# Mutations in a minibinder against an ABM domain-containing protein

The target is an ABM domain-containing protein from Gammaproteobacteria.

Target sequence: MEQVIEMVSFKLIEGTSAQTYIAASEQSQAFVASQPGFLYRSLSHDAASDSWTDVVYWQDMEAAKKAGEQFKSHADCQPLMALIEPNSVDMRHQLIKMSSCNS

Starting binder sequence: GVDLQALSDKELQKYMSRELAKALKKAIKELKEAGESKEEIEGELALAKVMFIGTAAMTLRKRYPNDPKKGYKEAIKLIKKLLKTHAKVKEEV

Backbone model:
Amino acid sequence: MEQVIEMVSFKLIEGTSAQTYIAASEQSQAFVASQPGFLYRSLSHDAASDSWTDVVYWQDMEAAKKAGEQFKSHADCQPLMALIEPNSVDMRHQLIKMSSCNS
Amino acid sequence: GVDLQALSDKELQKYMSRELAKALKKAIKELKEAGESKEEIEGELALAKVMFIGTAAMTLRKRYPNDPKKGYKEAIKLIKKLLKTHAKVKEEV
């Protein structure tokens, strides 16, 4: 059973400060961390392109997909999704073939 | 309380903008009186704004259950107005 990296890259709707988006991301963290198979999460920003990437590591593909289905409707995740510019999302799930993380 | 689904889109925008401004001004006053740092106050204002943004998104998406693209579009319009309200209140502080 191979671990999965979920990579979601996007832009924010006009007028959204980094501080506001980070607060929205933190609000969703209790839900995300509670999902079966959750391993790690990070949020990053590329200043040059002004794009954000939310990375989540899951125990397997089933865990990632089940969490994604619940994420769409969970109240704590609504502010985060509402701040993402529509049609800017690039979402990928990939099988991890090598990792050097301490686990 | 107020039934947000009973308000027109314009009434909702006015109502939520006013309520956000009131909430932010009250929070700024109370946190300053409690001796909170500027950074701590800004963090609390961001949290309050996030709550209003979530409410706006859920309210407008429910309005258009058979046209989810319109629900998202209208939510983005309202959220942009709420973001302007927050920036204006912070500027005055």

All structures and binding changes here are computed predictions, not measurements.

## L to D at position 83

L83, on the binder's third helix, rests against target I13 and G15. Is a candidate with D here predicted to bind more tightly than the starting design?

Result: No, less tightly. The candidate cannot be placed reliably on the target, and the start remains the current lead. A short, charged side chain probably makes a poor partner for the nonpolar target I13.

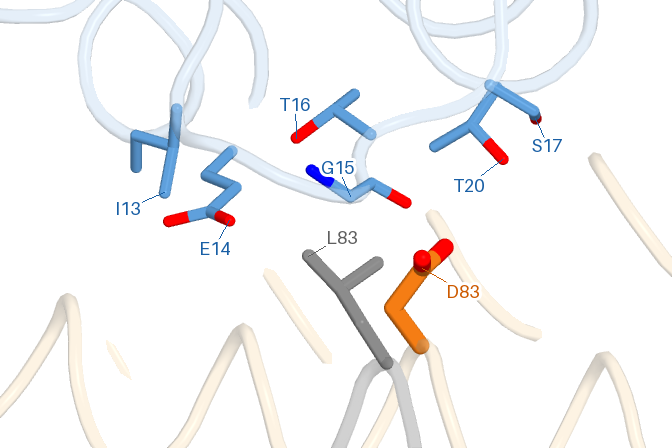
L to D at position 83, with the old side chain in gray, the new one in orange and target residues, including I13 and G15, in blue. Only one of the repeated predictions is pictured each time, with dashes for its possible hydrogen bonds; the description keeps to bonds found in a majority of the models.

## G to R at position 43 and L to K at position 47

On the binder's second helix, G43 grazes target Q19 and L47 grazes target A23. Would R and K in their places help or hurt the predicted interaction?

Result: Help, greatly. This candidate becomes the current lead. Binder R43 makes no lasting contact and K47 only brushes target A23, while binder K80 now lies against target I13. Replacing glycine may steady the helix, and lysine may suit an exposed site, but neither mutation can be credited alone.

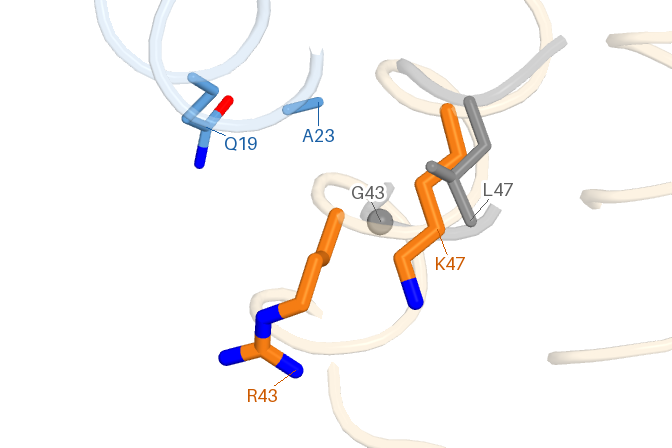
G to R at position 43 and L to K at position 47, with target Q19 and A23.

## R to L at position 61 and L to Y at position 83

Binder R61 hydrogen-bonds to target Q78, and binder L83 sits against target I13, G15, T16 and L83. Should I expect L at 61 and Y at 83 to leave binding intact, or change it?

Result: Change it, much for the worse, in the prediction. No dependable bound arrangement emerges. Leucine cannot make arginine's hydrogen bond, and tyrosine may be too bulky for its site; either could be responsible.

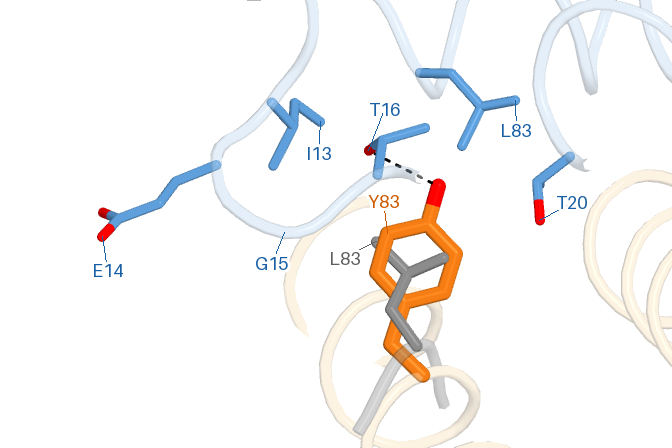
L to Y at position 83, near target I13, G15, T16 and L83.

## I to Y at position 79

I79, on the binder's third helix, lightly touches target I13, A82 and L83. Is the Y variant predicted to bind more tightly than the current lead?

Result: No, far less tightly. Its placement on the target is uncertain. The light contact made by isoleucine apparently does not mean there is room for an aromatic ring.

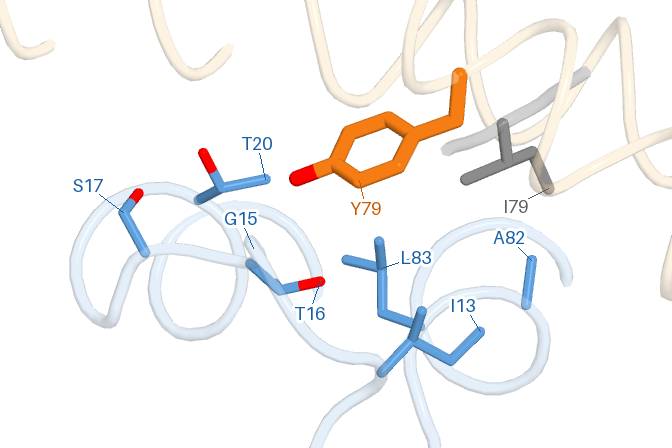
I to Y at position 79, near target I13, A82 and L83.

## I to F at position 53

I53, on the binder's second helix, nestles against target P79 and L83. Would F here help or hurt the modelled interaction?

Result: Hurt, badly. F53 keeps both partners, and binder Y72 gains contact with target M81 and hydrogen bonds to the backbone of target M81 and I84. Binder L83, however, loses target T16. The larger ring may shift the binder into a poorer overall fit despite the added bonds.

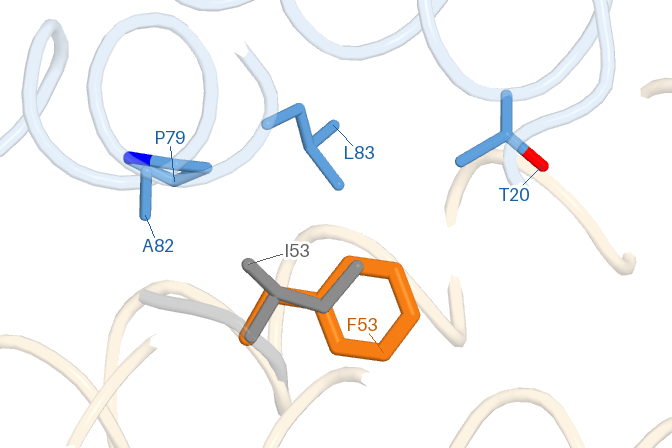
I to F at position 53, near target P79 and L83.

## E to N at position 42 and I to Y at position 53

Binder E42 hydrogen-bonds to target Q19, while binder I53 meets target P79 and L83. Should I expect N at 42 and Y at 53 to preserve binding, or change it?

Result: Change it, with predicted binding falling sharply. N42 only skims target Q19, Y53 contacts target T20 and L83 but leaves P79, and binder L83 loses target T16. This fits the idea that rings are too large at 53, though the lost hydrogen bond may contribute.

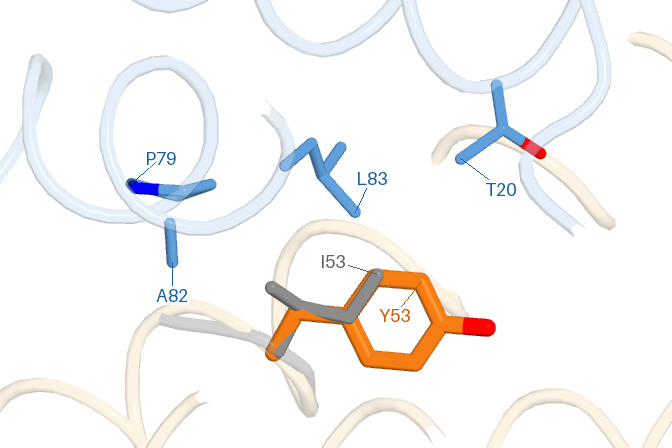
I to Y at position 53, near target T20, P79 and L83.

## A to V at position 48 and M to T at position 51

Neither A48 nor M51, on the binder's second helix, consistently touches the target. Is a candidate with V48 and T51 predicted to bind more tightly than the current lead?

Result: Yes, more tightly, and both mutations are carried forward. The new residues also lack steady target contacts, but binder Y72 now rests on target P86. The benefit may be indirect, and the contacts do not reveal which mutation supplies it.

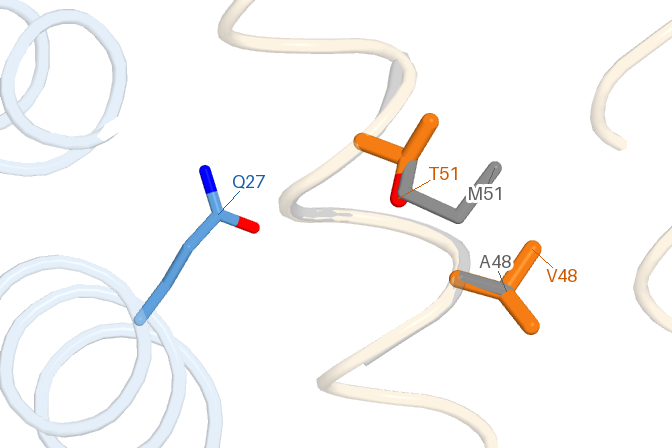
A to V at position 48 and M to T at position 51, with target Q27.

## G to A at position 54 and I to L at position 76

Binder G54 just reaches target P79, and binder I76 leans on target P86. Would A at 54 and L at 76 help or hurt the predicted interaction?

Result: Hurt, by a wide margin. A54 presses on target P79, and L76 touches target I13 as well as P86, but binder L83 loses target G15 and T16. Either mutation might nudge the third helix away from that target loop.

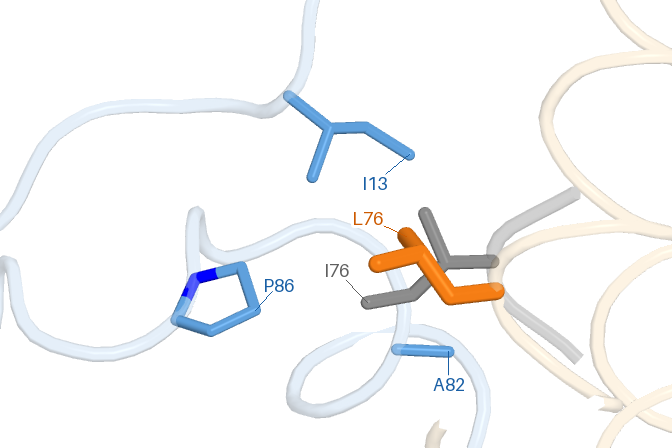
I to L at position 76, with target I13, A82 and P86.

## R to K at position 18

R18, on the binder's first helix, has no regular partner on the target. Should I expect K here to leave binding intact, or change it?

Result: Leave it intact. Predicted binding is about the same, and the current lead stays. K18 also makes no steady contact, so exchanging these positive side chains probably matters little.

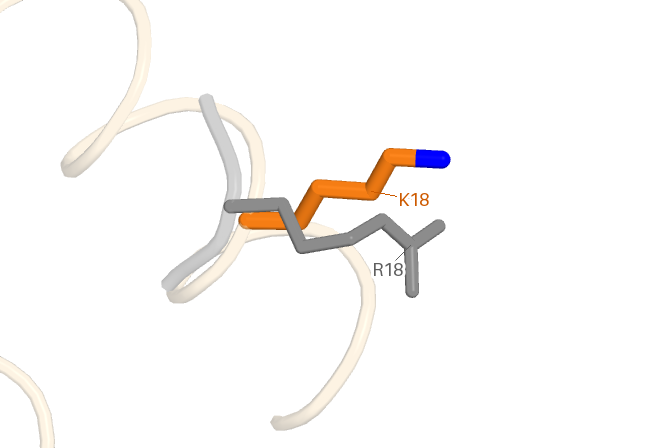
R to K at position 18, with no target residue close enough to be drawn.

## G to I at position 54

G54, on the binder's second helix, makes faint contact with target P79. Is the I variant predicted to bind more tightly than the current lead?

Result: No, far less tightly. The complex has no convincing predicted geometry. Glycine probably lets the helix approach the target closely, and a branched side chain would obstruct that.

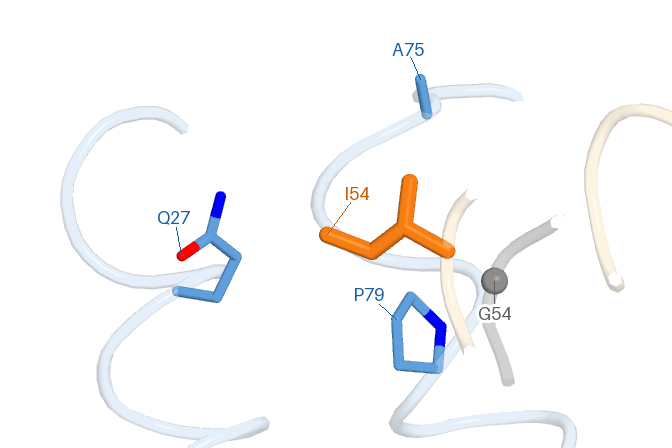
G to I at position 54, with target Q27, A75 and P79.

## K to Y at position 49

K49, on the binder's second helix, brushes target T20. Would Y here help or hurt the computed interaction?

Result: Hurt, severely. Y49 makes fuller contact with target T20, but binder L83 loses target T16. Accommodating the rigid ring may disturb the neighboring interface.

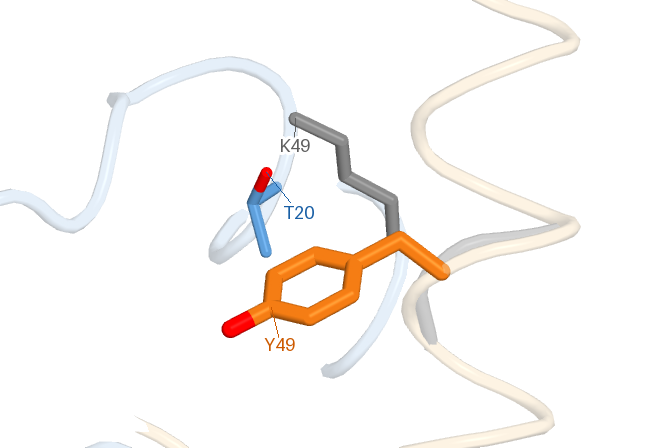
K to Y at position 49, beside target T20.

## V to I at position 50 and G to F at position 54

Binder V50 fits against target A23, A24 and P79, and binder G54 grazes that same proline. Should I expect I at 50 and F at 54 to leave binding intact, or change it?

Result: Change it, with a large predicted loss and no reliable placement. Both mutations add bulk near target P79. Crowding at 54 would match the earlier candidates, while the effect of I50 alone is unknown.

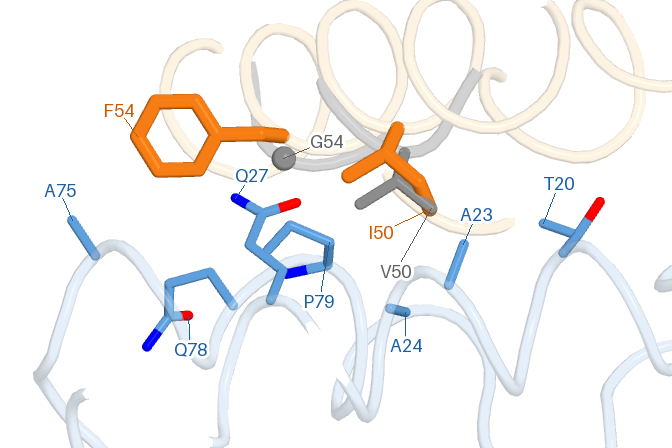
V to I at position 50 and G to F at position 54, near target A23, A24 and P79.

## K to L at position 49

Binder K49 has only a glancing contact with target T20. Is the L variant predicted to bind more tightly than the current lead?

Result: Yes, more tightly, and it becomes the current lead. L49 settles against target T20. Tyrosine did too, so contact alone is insufficient; leucine plausibly covers the threonine's methyl group without the bulk of a ring.

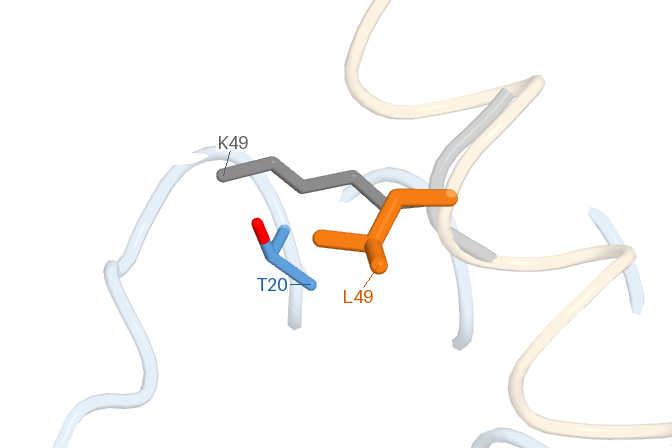
K to L at position 49, beside target T20.

## A to Q at position 46

A46, on the binder's second helix, lies against target Q19. Would Q here help or hurt the predicted interaction?

Result: Neither, really, so A46 stays. Q46 keeps target Q19, contacts target T20 and hydrogen-bonds to its backbone and side chain, while binder I79 gains contact with target A82. The cost of stripping water from glutamine and fixing it in place may cancel these gains.

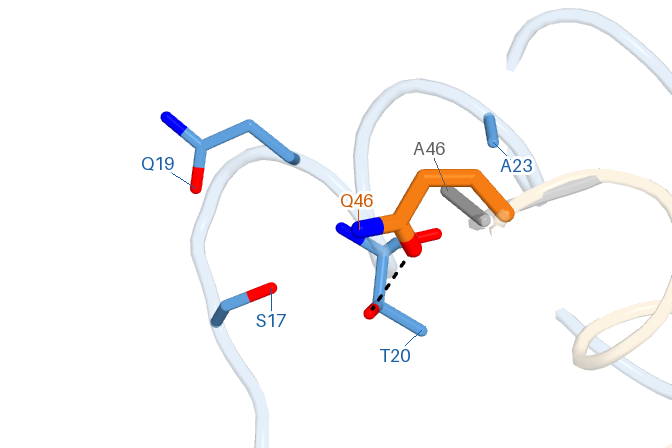
A to Q at position 46, near target Q19 and T20.

## Y to F at position 72 and L to A at position 83

Binder Y72 rests on target P86, and binder L83 on target I13 and G15. Should I expect F at 72 and A at 83 to preserve binding, or change it?

Result: Change it, for the worse, as modelled. F72 has no steady partner, A83 scarcely reaches target G15, and binder V50 loses target Q27. Reduced packing along the third helix is a likely cause, though the two mutations cannot be separated.

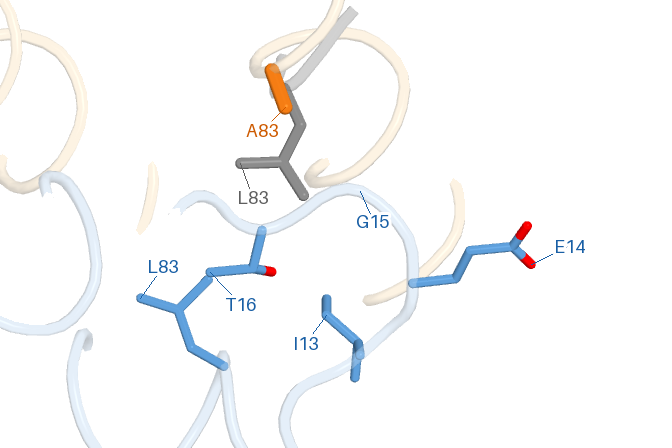
L to A at position 83, near target I13 and G15.

## Y to M at position 72 and K to R at position 80

Binder Y72 contacts target P86, while binder K80 skims target I13 and E14. Is a candidate with M72 and R80 predicted to bind more tightly than the current lead?

Result: No, about as tightly, and neither mutation is kept. Both new residues reproduce the old contacts. Methionine seems to offer the proline an adequate nonpolar surface, and arginine preserves the positive charge.

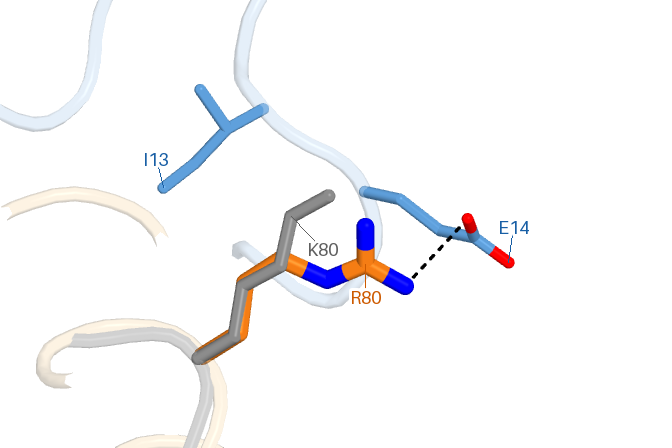
K to R at position 80, with target I13 and E14.

## E to H at position 42 and I to F at position 53

In the current lead, E42 lightly touches target Q19, and I53 sits against target P79 and L83. Would H at 42 and F at 53 help or hurt the predicted interaction?

Result: Hurt, greatly. The contacts are unchanged and do not explain the loss. F53 fared very poorly alone in an earlier lead, making it the likelier cause.

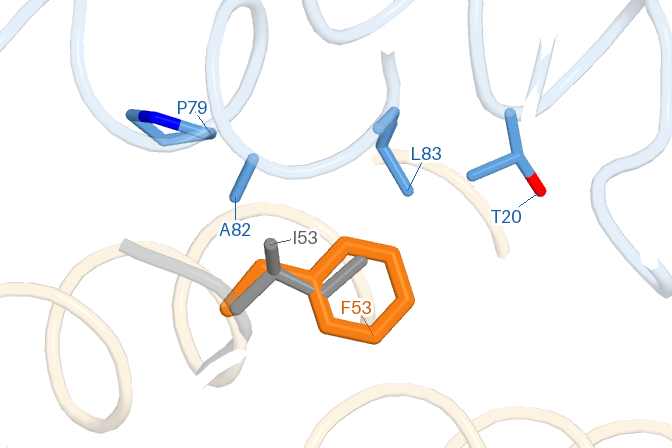
I to F at position 53, with target T20, P79, A82 and L83.

## Which design ranks highest, and what does the target want?

The best candidate combines G to R at position 43, L to K at 47, A to V at 48, K to L at 49 and M to T at 51. It is predicted to bind far better than the start, with a confidently modelled interface.

Its sequence: GVDLQALSDKELQKYMSRELAKALKKAIKELKEAGESKEEIERELAKVLVTFIGTAAMTLRKRYPNDPKKGYKEAIKLIKKLLKTHAKVKEEV

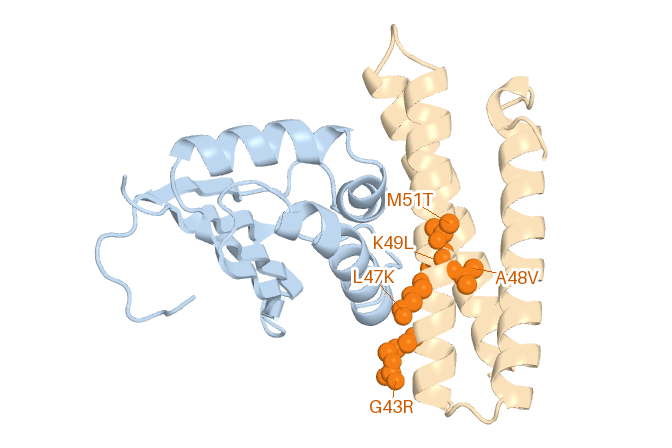
The whole final complex, with the target in pale blue, the binder in pale orange and side chains that differ from the start as orange spheres.

The predictions favor small to medium nonpolar side chains along the binder's second helix: A46 against target Q19, L49 against target T20, V50 against target A23, A24, Q27 and P79, and I53 against target P79 and L83. Farther along, binder M58 meets target A75 and Q78, and binder R61 hydrogen-bonds to that glutamine.

On the third helix, binder Y72 and I76 cover target P86, with methionine apparently tolerated at 72. Leucine is favored at binder position 83, against target I13 and G15. The paired mutations at binder positions 43 and 47, and at 48 and 51, are favored despite making little direct contact.

The predictions argue against aromatic rings at binder positions 49, 53 and 79, enlarging glycine at 54, and aspartate at 83. They favor a close fit across both helices over extra contacts or hydrogen bonds at any one site.